Substitutions in a nanobody against an outer-membrane lipoprotein carrier protein

The target is an outer-membrane lipoprotein carrier protein from a Betaproteobacteria bacterium: MKKAWAILVMASGLWISSSVRADPIERMIESLATTQSLSAEFRQVTSSKSARVRTASGVFYVSKPGLLRWEIRQPYPQLQILNSREFWLVDADLAQASVRSVEAANLSGIAALLLNTNVLTREQLLARYQFSVAGERDGVIWIGVVPRQAEPGIARLMMGLDSDSMISRFEIHDSLGQVTRIELTKIFKNIAIDAALFQYTPPRGMSVLRQ

The starting nanobody, numbered sequentially along its chain, is: QVQLQESGGGLVQAGGSLTLSCAVSGLLFRNSYLGWFRQAPGKEREFVAAIFRSDDSTYYTDSVKGRFTISRDNAKNTVFLQMNSLKPEDTAVYYCAAFQRITLLLLFLGDVFDYWGQGTQVTVSS

Predicted starting complex, target first:
Amino acid sequence: MKKAWAILVMASGLWISSSVRADPIERMIESLATTQSLSAEFRQVTSSKSARVRTASGVFYVSKPGLLRWEIRQPYPQLQILNSREFWLVDADLAQASVRSVEAANLSGIAALLLNTNVLTREQLLARYQFSVAGERDGVIWIGVVPRQAEPGIARLMMGLDSDSMISRFEIHDSLGQVTRIELTKIFKNIAIDAALFQYTPPRGMSVLRQ
Amino acid sequence: QVQLQESGGGLVQAGGSLTLSCAVSGLLFRNSYLGWFRQAPGKEREFVAAIFRSDDSTYYTDSVKGRFTISRDNAKNTVFLQMNSLKPEDTAVYYCAAFQRITLLLLFLGDVFDYWGQGTQVTVSS
Repeated sequence: MKKAWAILVMASGLWISSSVRADPIERMIESLATTQSLSAEFRQVTSSKSARVRTASGVFYVSKPGLLRWEIRQPYPQLQILNSREFWLVDADLAQASVRSVEAANLSGIAALLLNTNVLTREQLLARYQFSVAGERDGVIWIGVVPRQAEPGIARLMMGLDSDSMISRFEIHDSLGQVTRIELTKIFKNIAIDAALFQYTPPRGMSVLRQ
Repeated sequence: QVQLQESGGGLVQAGGSLTLSCAVSGLLFRNSYLGWFRQAPGKEREFVAAIFRSDDSTYYTDSVKGRFTISRDNAKNTVFLQMNSLKPEDTAVYYCAAFQRITLLLLFLGDVFDYWGQGTQVTVSS
């Protein structure tokens, strides 16, 4: 009995040491899978040959399953909410909003990736996306993300994984030649998030396009 | 509904100029692009130029850079395409379009809501 137990421990030790810490893509997938909720501040910068650099900042919330809030606060307010029923886009300073059913939202890019890790198994996620290590800069490993079905308007999507396996940076190259870089800060994982943050009721006087 | 109506097409000699106009009605959101596409006989529709509603940033396909200028007049809700130094290869039906990327959106690249005009013919004679 004691010798058989020692053999199992040695075999388990070999399995544990084999590759878990050396595989950045597996670290990224595990990080996505173990995140039930997240709040963060974001800053984003969009640049292109058209000269003007555009910046935005605000807050971001996600809660599994399928709840997202993207709240731009600067330079002007914009709100995007996904919940179990609907996707809202709100330009409150223009008194304008649109709403679509969840099924009709047809999200892509980083939003689609976040939603798919929210509702898909690991095997399903790997079946939809190809991941590859694109390089390492300043302690951040950049992982390229390629959808198996091409998405209109996307040329390249990148996610940055830090040494703590936190995904805190994104880079998007689009077909208009724009590059958008996003950094998340003040990241809190697996905290309670007020469910009211994922609901929207338009005020009176708002123009609502129902799509 | 977003509705788009082009005008200003016609016949012009090579080296000439033409201005297209597009009247836009309906609800457009901050992250909307207004643009021009074209379709020559027997070819697929191709991108020509776009202007971003939020800050008037402009985008052009390479074959028209330096010759075409996109602009808009917010008071008239109208988009213009100034076409200079026209070539026979510019002969096509020109479509005005509005498209919007809705994702977590400044991340973009999500759904594009495509609204199209009926088109206006531009013919460049050699």

All structures and outcomes here are computed predictions, and none has been tested in the laboratory.

What does L106P, in the binder's CDR3, do? The mutant scores far below the starting design. L106 only grazes target Q80, yet with proline there the binder cannot be placed reliably. Proline restricts the backbone and removes an amide hydrogen, so it may distort the loop.

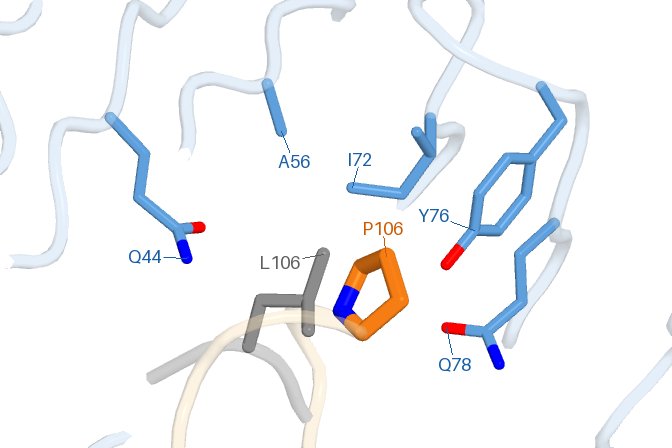
L106P near target Q44, I72 and Q78, with the old side chain gray, the new one orange and target residues blue. The close-ups each come from a single predicted structure, whose polar contacts are dashed; the text follows the consensus of the predictions, so the two can differ.

How do T103V and D111Y fare together in CDR3? They are predicted to strengthen binding. T103 only brushes target Q80, whereas valine lies against target W70 and hydrogen-bonds to Q80 through its backbone. D111 has little contact, whereas tyrosine rests on target D174 and L176 and hydrogen-bonds to D174 and Q178. The binder shifts, bringing its F99 onto target L176. Both substitutions plausibly bury more surface, but their effects cannot be separated. This mutant becomes the parent, the design on which further substitutions are made.

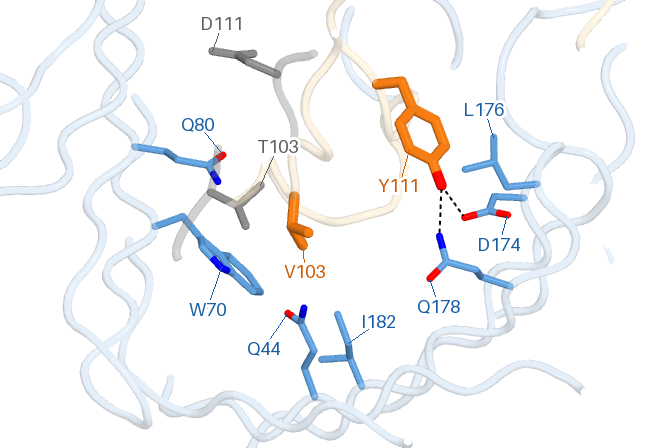
T103V and D111Y with target W70, Q80, D174, L176 and Q178, the old binder overlaid on the new pose.

What follows from S57G in CDR2? It ranks far worse than the parent. Serine sits against target A51, and with glycine no dependable binding arrangement emerges. Losing that contact, loosening the backbone or both could be responsible.

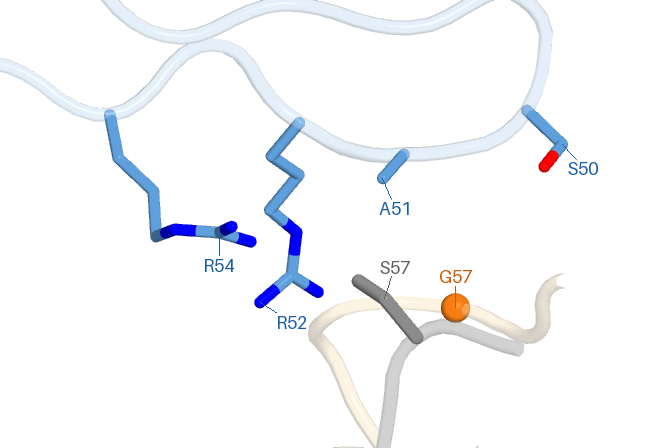
S57G overlaid on the parent's pose, near target S50, A51 and R52.

What happens with I102L and Y111S, both in CDR3? The mutant is a much poorer predicted binder. Leucine keeps isoleucine's contact with target F87 but not with Q80, and serine retains none of tyrosine's interactions with target D174, L176 and Q178. The binder moves, its F99 leaving target L176 and its Y115 no longer resting on target L209. Either substitution could contribute.

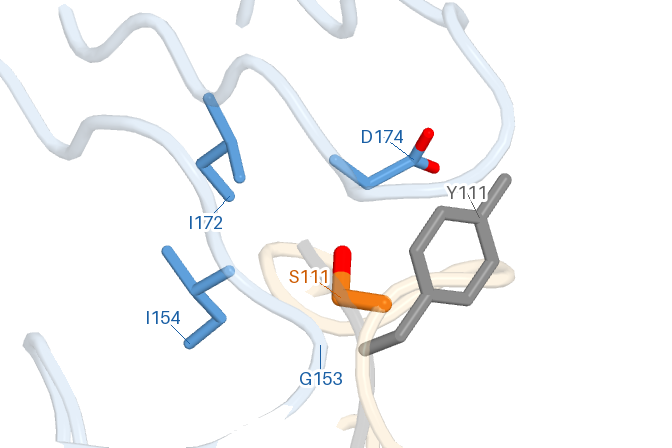
Y111S near target I154, I172 and D174, the old binder overlaid on the new pose.

How does Y111T do by itself? It scores far below the parent. Threonine only skims the target loop from N106 to S108, the hydrogen bonds to target D174 and Q178 disappear, and the binder shifts. In this parent, the tyrosine's reach appears to help hold the binder in position.

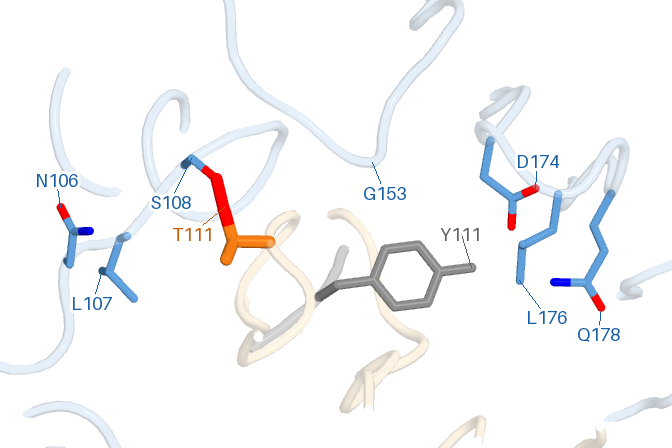
Y111T with target N106, S108, D174, L176 and Q178.

What about L107I paired with Y111S? The pair is predicted to weaken binding. Binder residue 107 keeps its backbone hydrogen bond to target A111, but trades target I110, L114 and M159 for L157, F170 and I172, another hydrophobic group. Serine again gives up the tyrosine's hydrogen bonds, and in the altered pose binder R101 loses a salt bridge to target D174. These polar losses may outweigh the new packing.

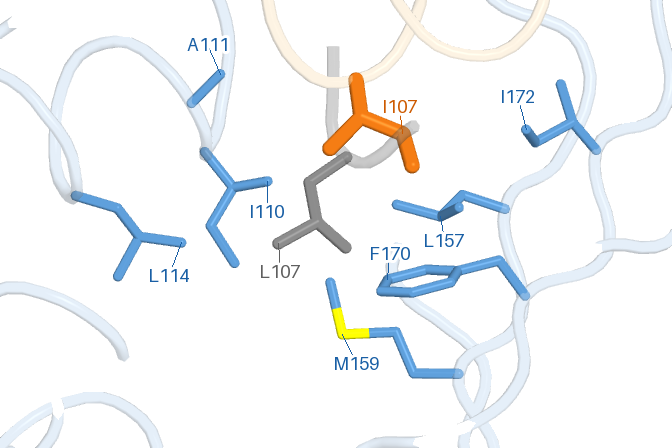
L107I among target I110, A111, L114, L157, F170 and I172.

What comes of L27I in CDR1 with L105E in CDR3? The mutant ranks far worse and has no reliable placement. In the parent, L27 lightly touches target Q96 and S207, while L105 lies against target F60. Burying a charge beside that nonpolar ring is a plausible cost, though L27I may share the responsibility.

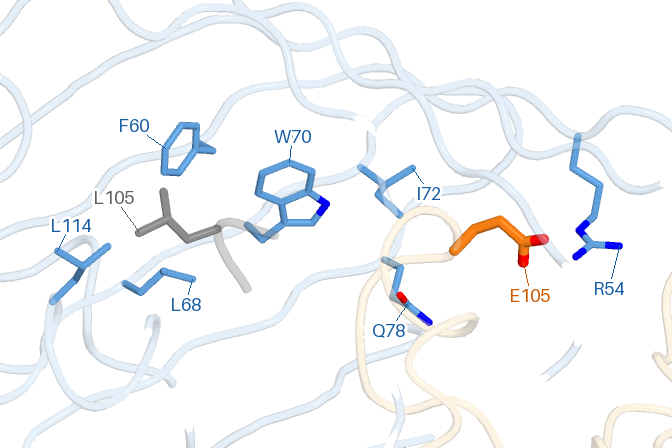
L105E overlaid on the parent's pose, near target F60, L68 and W70.

How does A50K, in CDR2, turn out? It scores far below the parent. Alanine makes only glancing contact with target L176, and the lysine mutant yields no trustworthy complex. A long, charged side chain probably fits poorly so close to that leucine.

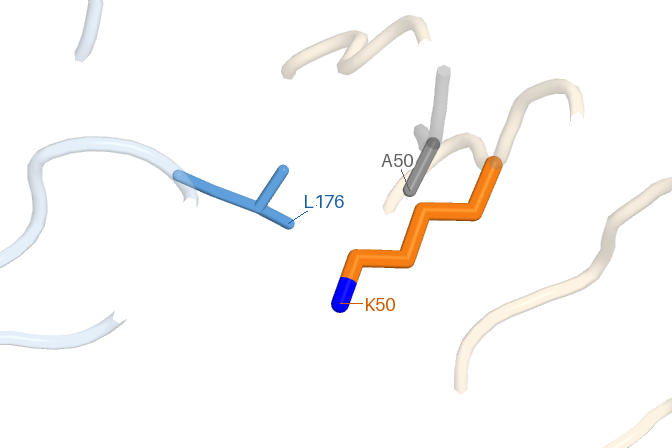
A50K beside target L176.

And Y33K, in CDR1? It is predicted to weaken binding greatly, leaving the binder's position uncertain. Tyrosine hydrogen-bonds to target R54 and Q178 while resting on target L176. Lysine lacks the ring and would bring a positive charge near the arginine, either of which could explain the result.

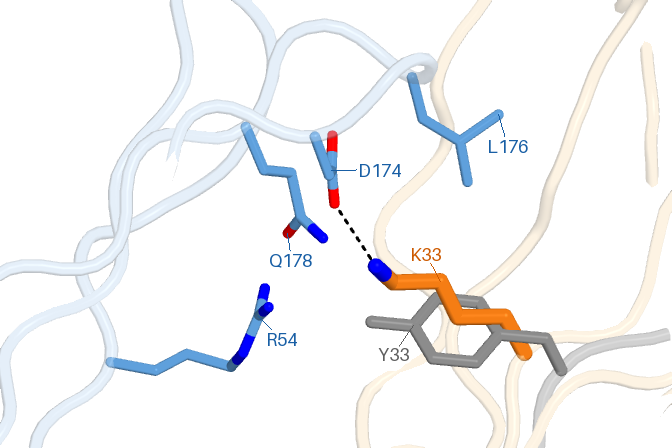
Y33K with target R54, D174, L176 and Q178.

What do I102L, Y111S and Y115T do together in CDR3? They give a better predicted binder, which becomes the parent. Residue 102 adds target L89 to its contacts with Q80 and F87. S111 exchanges the tyrosine's interactions for a hydrogen bond to the backbone of target N106, and T115 lets go of target L209 and Q211. Binder L104 gains a backbone hydrogen bond to target Q80, and binder L105 and L107 meet target F87 and I172, respectively.

Without Y115T, the other two substitutions rank far worse against the same parent, so Y115T makes the difference in this combination. Its own contacts do not explain why. Perhaps removing the ring lets CDR3 settle differently.

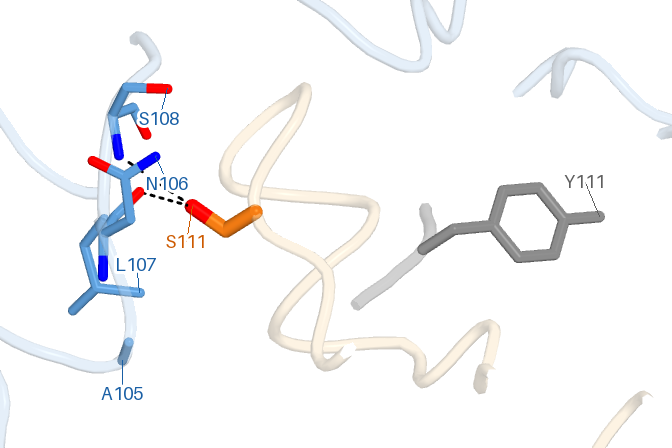
Y111S beside target A105 to S108, the old binder overlaid on the new pose.

What is the effect of F52I in CDR2 with L106F and S111T in CDR3? The mutant scores far below the new parent. Residue 52 still meets target R54, but residue 106 moves from target I172 to F60 and F170, and residue 111 loses its hydrogen bond to target N106. Binder V103 leaves target I182, and binder L104 leaves target W70 and Q80. The bulkier ring may displace the loop, although no single cause is isolated.

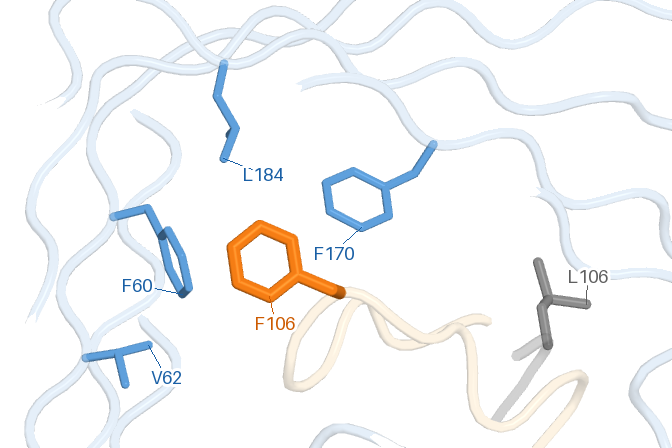
L106F near target F60 and F170, the old binder overlaid on the new pose.

Where do the CDR3 substitutions L102V, L104G and F113L lead? The mutant ranks worse. L104 lies against target L68, W70, Q80 and F87, whereas glycine offers only a backbone hydrogen bond to target Q44. V102 keeps target Q80 but loses F87 and L89, and L113 has only faint contacts where phenylalanine meets target F87, R100 and A105. All three side chains shrink, probably leaving this largely hydrophobic surface less well filled.

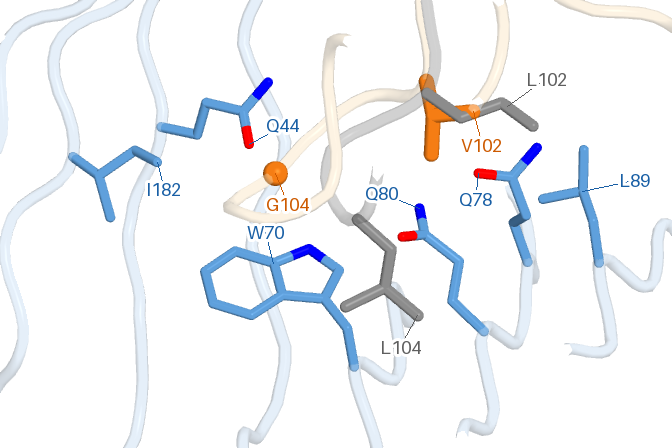
L102V and L104G with target Q44, W70, Q80 and L89, the old binder overlaid on the new pose.

What does R30K do in CDR1? It makes a far poorer predicted binder, with no convincing placement. Arginine lies along target Y76 and L94, forms a salt bridge with target D93 and makes a backbone hydrogen bond to target D91. Lysine keeps the charge, so arginine's reach and flat guanidinium group seem to matter.

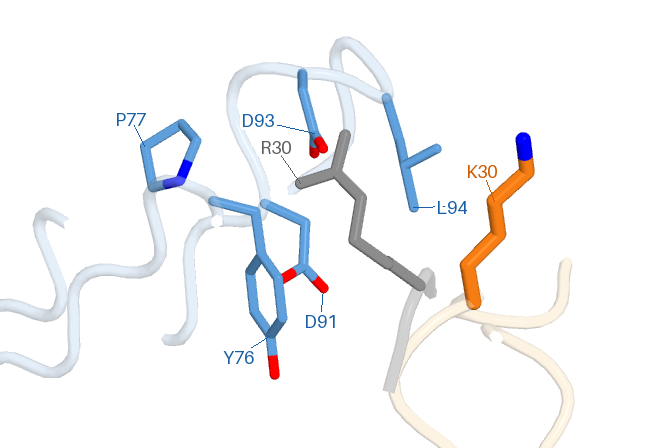
R30K with target Y76, D91, D93 and L94.

How does CDR3 respond to F99L with L107F? The pair is predicted to weaken binding sharply. Residue 99 loses target L176, and binder residue 107 moves from target F170 and I172 to L68 and A111. As the pose changes, binder V103 loses target W70 and I182, and binder L104 loses target L68. The new ring may compete with its neighbors, though the ring removed at 99 could matter as much.

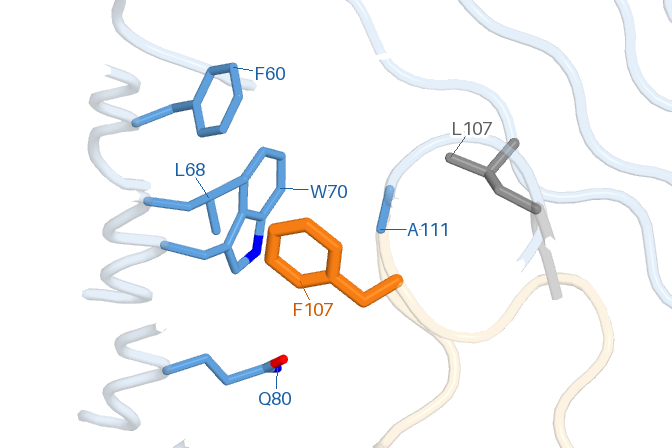
L107F near target L68, W70 and A111, the old binder overlaid on the new pose.

What about L105I and F108V in the same loop? They rank far worse than the parent. Residue 105 swaps target F87 for F60 and W70, and residue 108 swaps target L68 and A111 for I172. Binder L102, L106 and L107 lose target L89, I172 and F170, respectively. Both replacements are hydrophobic, which suggests that shape also counts here.

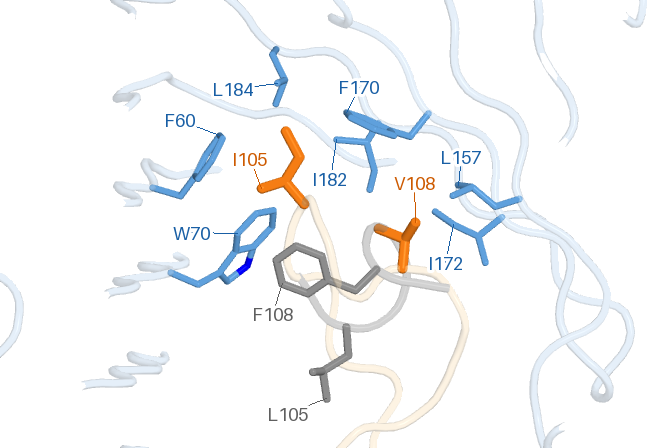
L105I and F108V with target F60, W70 and I172, the old binder overlaid on the new pose.

How does R101K, also in CDR3, compare? It scores about level with the parent and is not kept. Arginine skims target D174, S175 and L176, while lysine sits more closely against D174 and L176. The charge is preserved, and the closer contact brings no evident benefit.

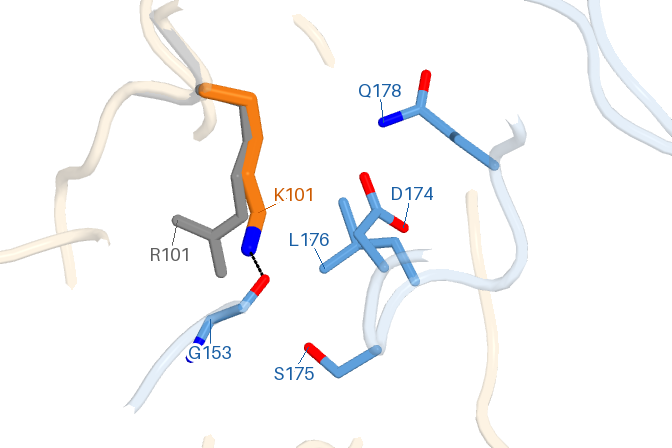
R101K with target D174, S175 and L176.

What does F52Y do in CDR2? It scores above the parent and is kept. Both rings lie against target R54, a pairing that can support a cation–π interaction. Elsewhere, binder F113 gains a backbone hydrogen bond to target R100, and binder L102 loses target F87. The hydroxyl may suit the polar surroundings, but the contacts do not clearly explain the gain.

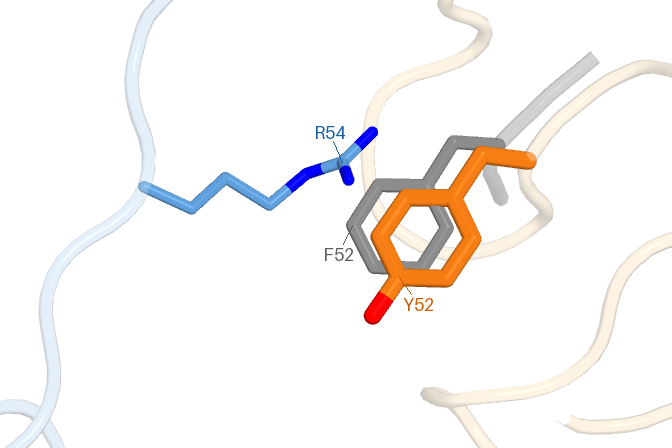
F52Y beside target R54.

This last mutant is the best design and ranks far better than the start, with a confidently predicted interface. It carries F52Y, I102L, T103V, D111S and Y115T: QVQLQESGGGLVQAGGSLTLSCAVSGLLFRNSYLGWFRQAPGKEREFVAAIYRSDDSTYYTDSVKGRFTISRDNAKNTVFLQMNSLKPEDTAVYYCAAFQRLVLLLLFLGSVFDTWGQGTQVTVSS

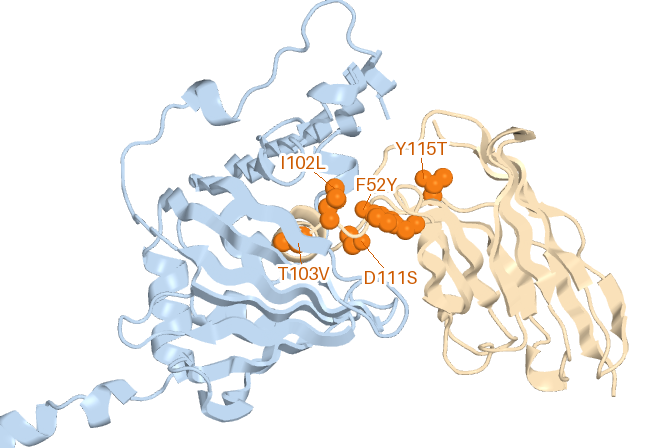
The final complex, with the target pale blue, the binder pale orange and side chains that differ from the start as orange spheres.

The predictions favor a binder with a hydrophobic CDR3 stretch from 102 to 109. Aliphatic side chains at 102 to 105 cover target L68, W70, Q80, F87, L89 and I182, leucines at 106 and 107 reach target I172, and F108 meets target L68, A111 and L115. Binder L109 and F113 add to the cover of target F87. Around this core, the favored design gathers the aromatic Y33, F47, Y59 and F99 on target L176, with both tyrosines hydrogen-bonding to target R54 and Q178. It also has tyrosine at 52 against target R54, phenylalanine at 29 against target L89 and L209, and arginine at 30 paired with target D91 and D93.

The predictions disfavor proline at binder position 106, glycine at 57 and lysine at 30, 33 or 50, along with the tested combinations that put a charge, smaller side chains or new rings into the hydrophobic stretch. They also favor judging substitutions in context, since L102 and S111 come out ahead here only when T115 accompanies them.